A proline on one of the target's loops lies against the binder's sheet, where side chains from neighbouring strands gather around its ring. The target is a dienelactone hydrolase from Candidatus Kryptonia, possibly a single domain of it, and the design is a 69-residue minibinder. Every structure and every effect on binding here comes from a prediction model, not from measurement.

Target sequence: MKVKSKPLTLYNVSGDRITADVHFVESFLPAPVVIYSHGFLGFKDWGFIPYVAERFAENGFVFVRFNFSHNGIGENPNKITEFDKLAKNTISKQIEDLTAVIEYVFSDEFGVLNDGQLFLLGHSGGGGISIIKAVEDERVRALALWASISTFRRYSKHQIEELEKNGYIFVRVPDSVIQVKIEKIVYDDFVENSERYDIIKAISKLKIPILIVHGTADAIVPLAEAEKLRNSNPEYTKLVFISGANHLFNVKHPMEHSTDQLDKAIDETVLFFKKIIENKKAD

Starting binder: MEEEELIRELRFKKGDFKIVVEVSRDPGDPGYYLVFVVLVNTGYFMFFKSVDEEELEELLEEIEEAARR

Co-folded model of the target and the binder:
């Protein structure tokens, strides 16, 4: 079986450009669709994401990986360089982008036959985005969350005061010369939509199958976050811990090789989605 | 109120990965702290969050346990 990869360019309703890649095996079409949402400071070509896309395609899925329109990726697909765009990357913008990707997948313009089943896979902050979107879109059949956050709330009172005073802040990345600019509109967007973007409240409303996959060695998003998510919707949620996995399932960028931890996360997620597909056929 | 005061820095190494944690005092809100956690050698995956003292101790324990695992 040969996995095909097709680059795509699409636009959200505000006219912002979204770049994506679609992975599939032609002989498996029409097939269910998985859309992958990356997290903060992530991008569609990071480390394991192309590998994950190929593994899902080999397992009978159409897999879409995309750059959020304001994730800061410019001409170099492996380097964030457009920090002024990243500074304006609101939760609402990310929801708008994911919405555009979903609409494109169901459009005639997509040109890859899907079977009408939609799955979301979100990593880290992209897990939060995927939860919010799943509440708002009945087409989402099931949800997988890799190392997902349980809240978008993060700013200190000092940071809020600086945002109000100056209209922006800089967040220094520890052990780095890099500073990440965040404009007030990112904070205002969250505050204006704080009930809508309450991740715990959102996941508690879902009546679709949910898989949470989380590394026990994740120091970026501690496993207690996964427990909070699971405990908010225990009826619909399966929680799988990956022993010894960090936030990235022990994978580096660029990826030189997979890891047992990443392969287990993939296998658990593929198995989870396949069981849901099989249940639909029995209906 | 000037800048957040760095009061702790923790560094962990596990295999080829380095974790750096910075804890700063919020100058405008006594009893609150800003925690930054970064996983180095990975394209700067970073998390930051404002927490009170009780949550800080829980979070640092969880980070330390994760780094040992």
């Amino acid at each position: 079986m040969k996995v095909k990869s097709k680059p795509l360019t699409l636009y959200n309703v505000s006219g912002d450009r979204i770049t994506a890649d679609v992975h599939f095996v032609e002989s498996f079409l029409p097939a269910p669709v998985v859309i992958y949402s990356h997290g903060f400071l992530g991008f569609k070509d990071w480390g394991f994401i192309p590998y994950v896309a190929e593994r899902f395609a080999e397992n009978g899925f159409v897999f879409v990986r995309f750059n959020f329109s304001h994730n800061g990726i410019g001409e170099n697909p492996n380097k964030i360089t457009e920090f002024d765009k990243l500074a304006k990357n609101t939760i609402s913008k990310q929801i708008e982008d994911l919405t555009a990707v979903i609409e494109y997948v169901f459009s005639d313009e997509f040109g890859v036959l899907n079977d009408g089943q939609l799955f979301l896979l979100g990593h880290s902050g992209g897990g939060g985005i995927s939860i919010i979107k799943a509440v708002e879109d009945e087409r989402v059949r099931a949800l997988a969350l890799w190392a997902s956050i349980s809240t978008f709330r993060r700013y200190s009172k000092h940071q809020i005061e600086e945002l109000e005073k100056n209209g922006y802040i800089f967040v220094r990345v520890p052990d780095s010369v890099i500073q990440v600019k965040i404009e007030k509109i990112v904070y205002d967007d969250f505050v204006e939509n704080s009930e809508r973007y309450d991740i715990i409240k959102a996941i508690s409303k879902l009546k679709i199958p949910i898989l949470i996959v989380h590394g026990t060695a994740d120091a970026i998003v501690p496993l207690a976050e996964a427990e909070k998510l699971r405990n908010s919707n225990p009826e619909y949620t399966k929680l799988v811990f990956i022993s010894g996995a960090n936030h990235l399932f022990n994978v580096k960028h660029p990826m030189e090789h997979s890891t047992d931890q990443l392969d287990k996360a993939i296998d658990e997620t593929v198995l989870f989605f396949k069981k849901i597909i099989e249940n639909k056929k029995a209906d | 109120m000037e800048e957040e005061e760095l009061i702790r820095e923790l560094r962990f190494k596990k295999g080829d990965f380095k974790i750096v944690v910075e804890v700063s005092r919020d100058p405008g809100d006594p009893g609150y702290y800003l925690v930054f956690v970064v996983l180095v050698n990975t394209g700067y995956f970073m998390f930051f969050k404002s927490v009170d003292e009780e949550e800080l101790e829980e979070l640092l324990e969880e980070i330390e346990e994760a780094a040992r695992r």

That proline is P174. Each trial mutates the incumbent, the best binder so far. Residues numbered above 69 are the target's, and lower numbers are the binder's unless marked otherwise.

## Trial 1

D29N, V38I and F47Y rank far lower than the starting design. In the incumbent, D29 rests against K157, V38 meets P174, and F47 grazes R154 and I220. The model cannot place the variant reliably, so the cause stays open.

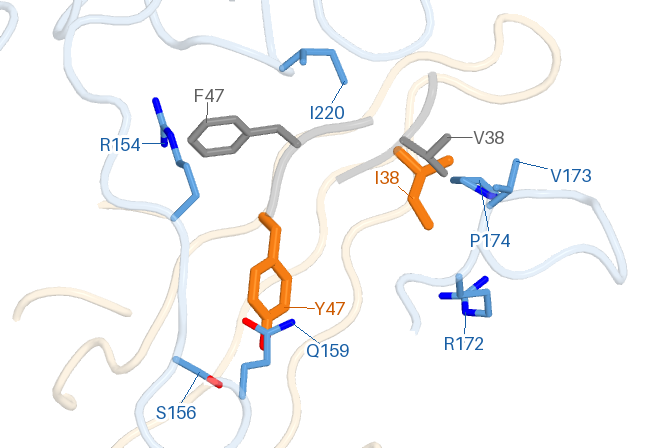
V38I and F47Y near target R154, P174 and I220, with old side chains gray, new ones orange and target residues blue. Only one of the repeated predictions is pictured each time, with dashes for its possible hydrogen bonds; the discussion ignores those that don't recur across predictions.

## Trial 2

T42W with S50Y is predicted to destabilize the complex. The tryptophan reaches K252 and H253 but gives up T42's backbone hydrogen bond to the target's W46. Y50 still touches S156 but loses the backbone pairing with R154. The added bulk may not repay those bonds.

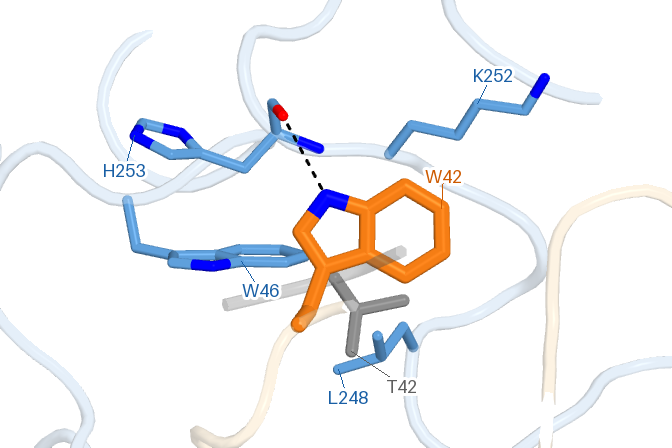
T42W with target W46, L248, K252 and H253.

## Trial 3

E2D and R69F bring a large predicted loss. E2's backbone normally hydrogen-bonds to H158, and R69 bonds to the backbone of T216. A phenylalanine side chain cannot donate such a bond, though without a trustworthy pose that explanation is tentative.

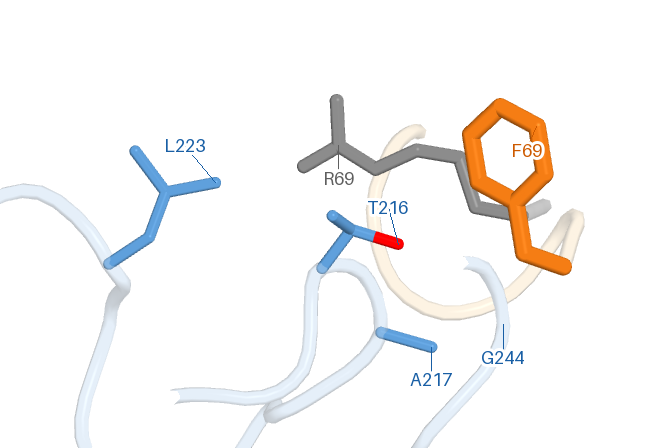
R69F with target T216 and A217.

## Trial 4

Y44L plus F48M comes out far behind in the prediction. L44 loses the tyrosine's hold on I178. Where F48 spans R154, Y155, V171 and I182, methionine keeps only V171. The backbone bonds at T42 and S50 also disappear, suggesting a wider loosening.

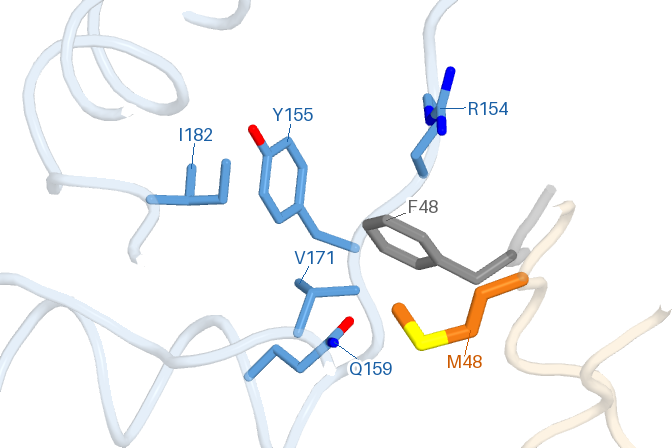
F48M with target R154, Y155, V171 and I182.

## Trial 5

With F45L and F48M, the binder is much less likely to bind, by the model. The ring at 45, which lies against the target's W46 and L248, goes along with the ring at 48. No dependable pose emerges to separate their effects.

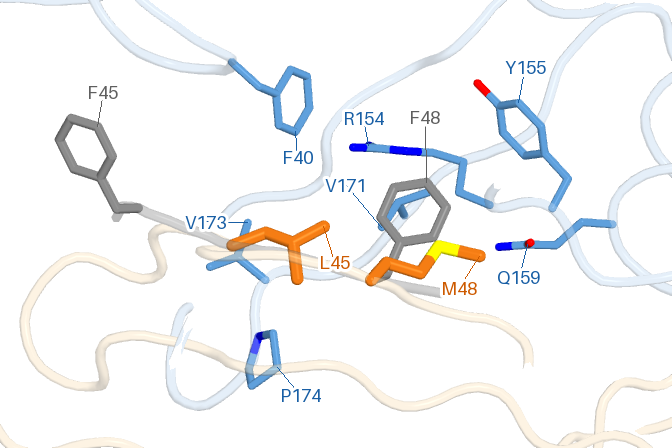
F45L and F48M laid onto the incumbent's pose, near target F40, Y155 and V171.

## Trial 6

E2A, G28Y and R69M rank far lower. Tyrosine puts a large ring where glycine's backbone bonds to K157, and methionine removes the polar group facing T216. Either could matter, but the variant's placement is too uncertain to tell.

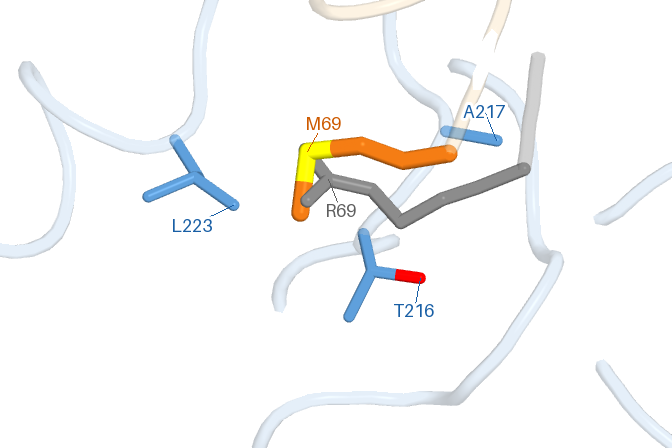
R69M with target T216 and A217.

## Trial 7

A large predicted loss follows T42M, E62I and R69V. These replace polar side chains with hydrophobic ones beside L248, P222 and T216, respectively. The model finds no convincing arrangement, so the new contacts are unknown.

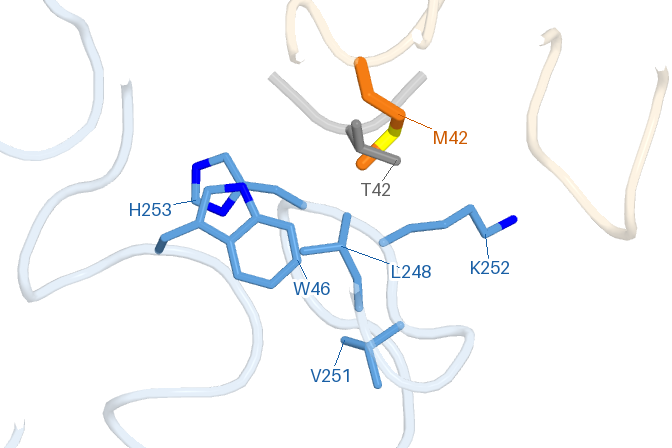
T42M laid onto the incumbent's pose, near target W46, L248 and H253.

## Trial 8

T42W and F48Y are predicted to destabilize the complex severely. Tryptophan again replaces the small threonine by the target's W46, while tyrosine adds a hydroxyl to the ring near V171 and I182. Crowding is plausible, but no reliable pose supports it.

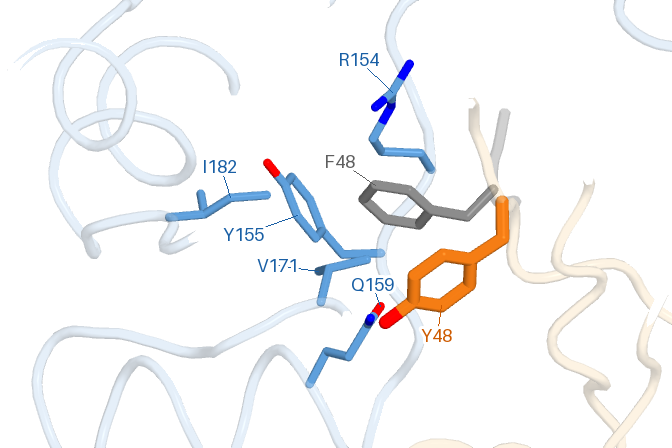
F48Y laid onto the incumbent's pose, near target Y155, V171 and I182.

## Trial 9

N41H with I63R falls far behind in the prediction. Position 41 goes from no steady contact to brushing K252. R63 bonds to the backbones of A219 and I220, where isoleucine hardly reaches the target. Meanwhile E2 and E4 let go of H158, and E4 of S156, which may outweigh the new bonds.

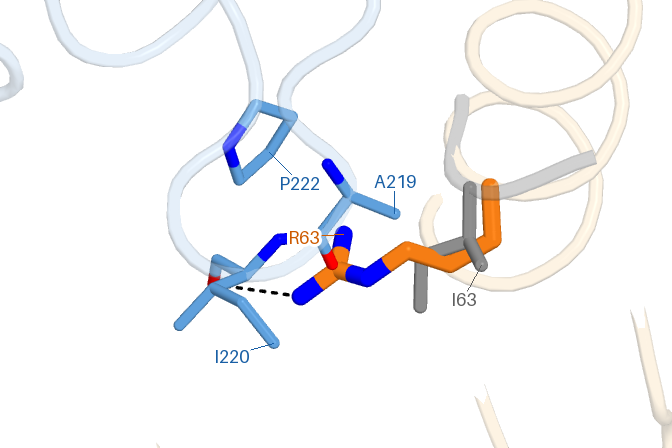
I63R with target A219, I220 and P222.

## Trial 10

F48N and L59F leave the design much less likely to bind, by the model. A short amide replaces the ring by Y155, and a ring replaces the leucine against P222. The pose is unresolved, so neither can be singled out.

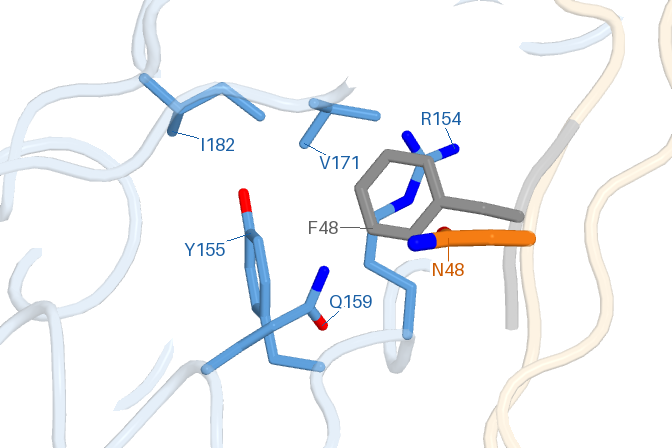
F48N laid onto the incumbent's pose, near target R154, Y155 and Q159.

## Trial 11

E3V, D26E and R69A rank lower. The longer E26 bonds to S156 instead of the backbones of K157 and H158, and V3 loses a faint contact with H158. A69 keeps A217 but drops T216. With the bonds from E4 and G28 also gone, the grip around H158 appears weakened.

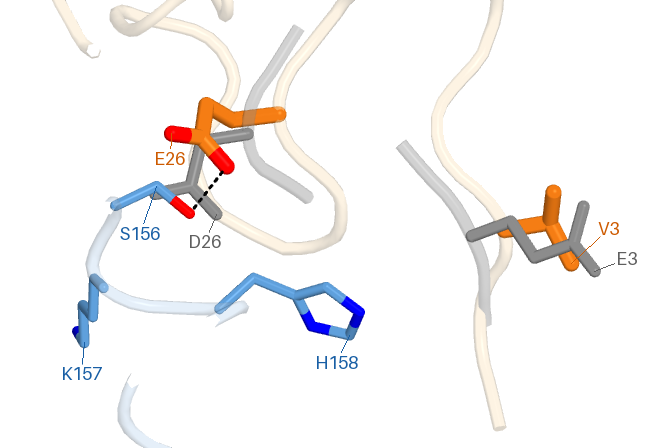
D26E and E3V with target S156, K157 and H158.

## Trial 12

V37M, Y44V and F45I give a steep predicted loss. They lengthen the side chain on I220 and replace the rings facing I178 and L248 with smaller, branched groups. Packing may suffer, but the model offers no firm pose to check.

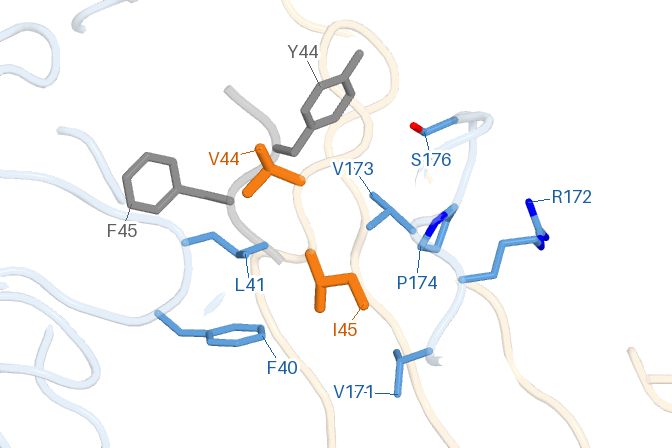
F45I and Y44V laid onto the incumbent's pose, near target F40, L41 and V173.

## Trial 13

F48Q with R69Q ranks higher and becomes the incumbent. Q48 trades the ring's broad packing for hydrogen bonds to Q159 and the backbone of R154. Q69 keeps the bond to T216's backbone and adds one to its side chain, while T42 loses its earlier contacts.

Glutamine may offer a combination of reach and polarity at 48 that methionine, tyrosine and asparagine do not. Still, none of these is tested alone, and the two glutamines share the credit.

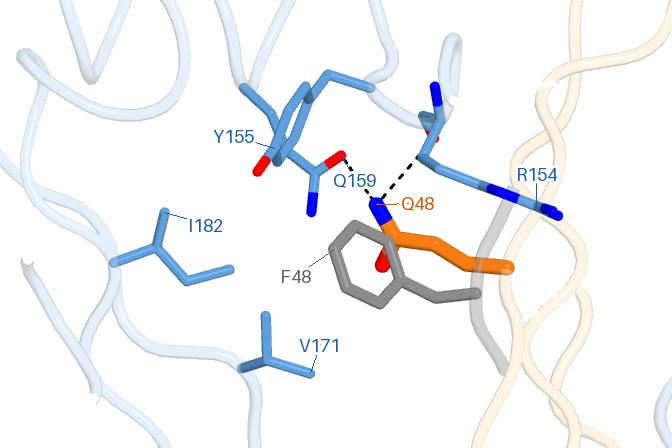
F48Q with target R154, Y155 and Q159.

## Trial 14

F45P, S50V and E62Q are predicted to stabilize the complex, and all carry forward. Proline keeps the contacts with H247 and L248 while releasing the target's W46, so a ring of the aromatic kind is evidently dispensable here. V50 settles against S156, which serine by now only skims. Position 62 stays at the fringe of P222 and A224, and K49 gains a salt bridge to E225.

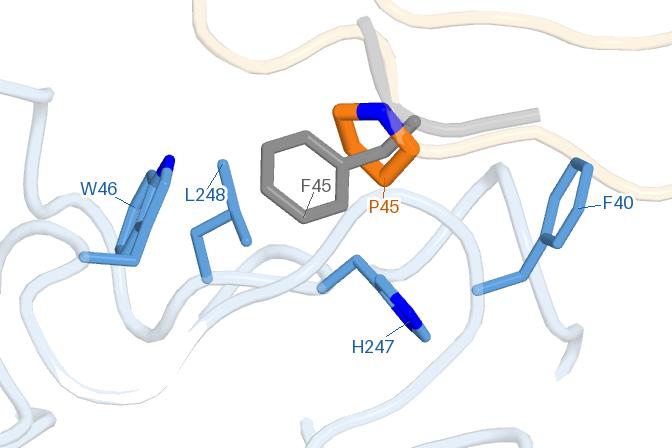
F45P with target W46, H247 and L248.

## Trial 15

G28A and K49Y yield a predicted gain and join the incumbent. Alanine's methyl turns a glancing contact into packing against K157 and H158. Y49 exchanges the E225 salt bridge for a hydrogen bond to I220's backbone, and F47 and Q48 both engage R153. A closer fit at either site could explain the gain.

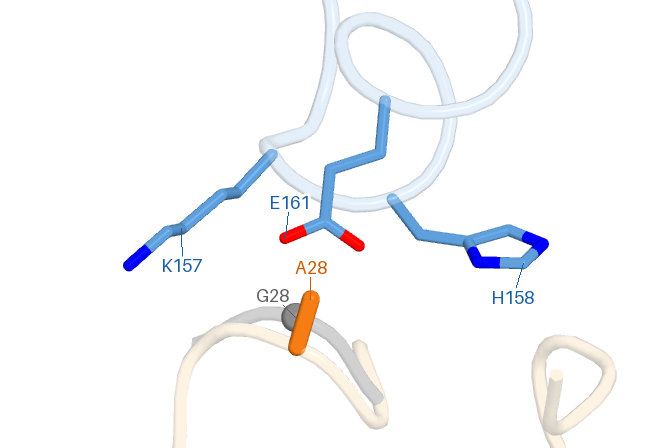
G28A with target K157, H158 and E161.

## Trial 16

E2D with L34I ranks about level, so the incumbent stays. D2 loses the backbone bond to H158, and position 34 moves from Q159 to S156. These shifts seem tolerated, hinting that R69F matters more than E2D in trial 3, although the background differs.

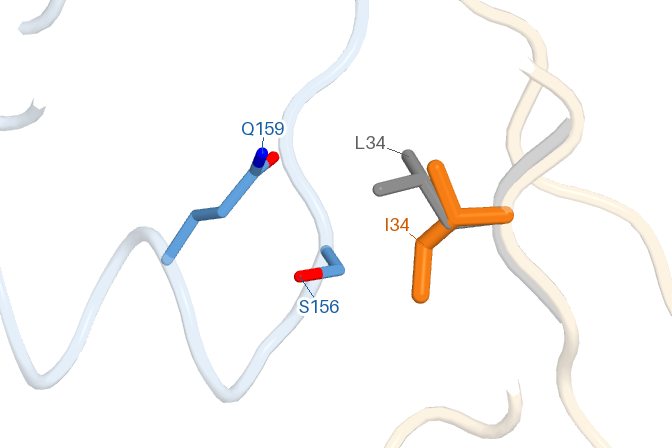
L34I with target S156 and Q159.

## Trial 17

E3T, M46V and A66L come out far behind in the prediction. Position 3 remains marginal at H158. M46 now reaches the target's F40 and L41, whereas valine touches V173 instead. L66 loses alanine's contact with D218. Shortening one side chain and enlarging another may unsettle the fit, as I19 leaves A219 and F36 leaves V171.

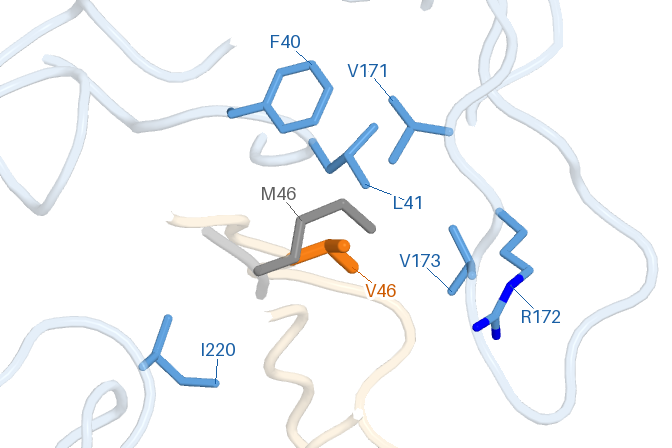
M46V with target F40, L41 and V173.

## What this target wants

The best design is that of trial 15, carrying G28A, F45P, F48Q, K49Y, S50V, E62Q and R69Q. It ranks far higher than the start, with a confidently predicted interface.

Final binder: MEEEELIRELRFKKGDFKIVVEVSRDPADPGYYLVFVVLVNTGYPMFQYVVDEEELEELLEQIEEAARQ

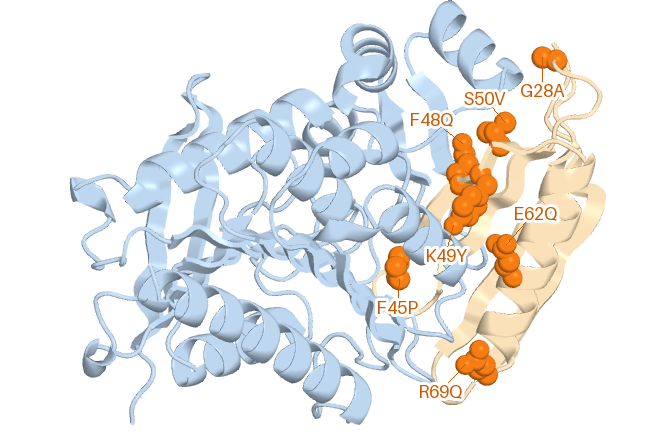
The final complex, with the target pale blue, the binder pale orange and side chains that differ from the start as orange spheres.

The predictions favor a hydrophobic centre: V20, F36 and V38 around P174, Y44 by I178, P45 against H247 and L248, and a long M46 reaching the target's F40 and L41. Salt bridges flank it, from R11 to D175, E22 to R172 and D16 to K252, though these are never varied.

They also favor hydrogen-bonding side chains that reach the target's backbone: D26 at K157 and H158, Q48 at R154, Y49 at I220 and Q69 at T216. Compact side chains appear to suit 28, 50 and 66.

Variants with bulky residues at 42, nonpolar ones at 69 or smaller ones at 44 all rank lower, as does one that gains new bonds while E2 and E4 slip off H158. Since mutations always come in groups, these are patterns to avoid by the model, not verdicts on single residues.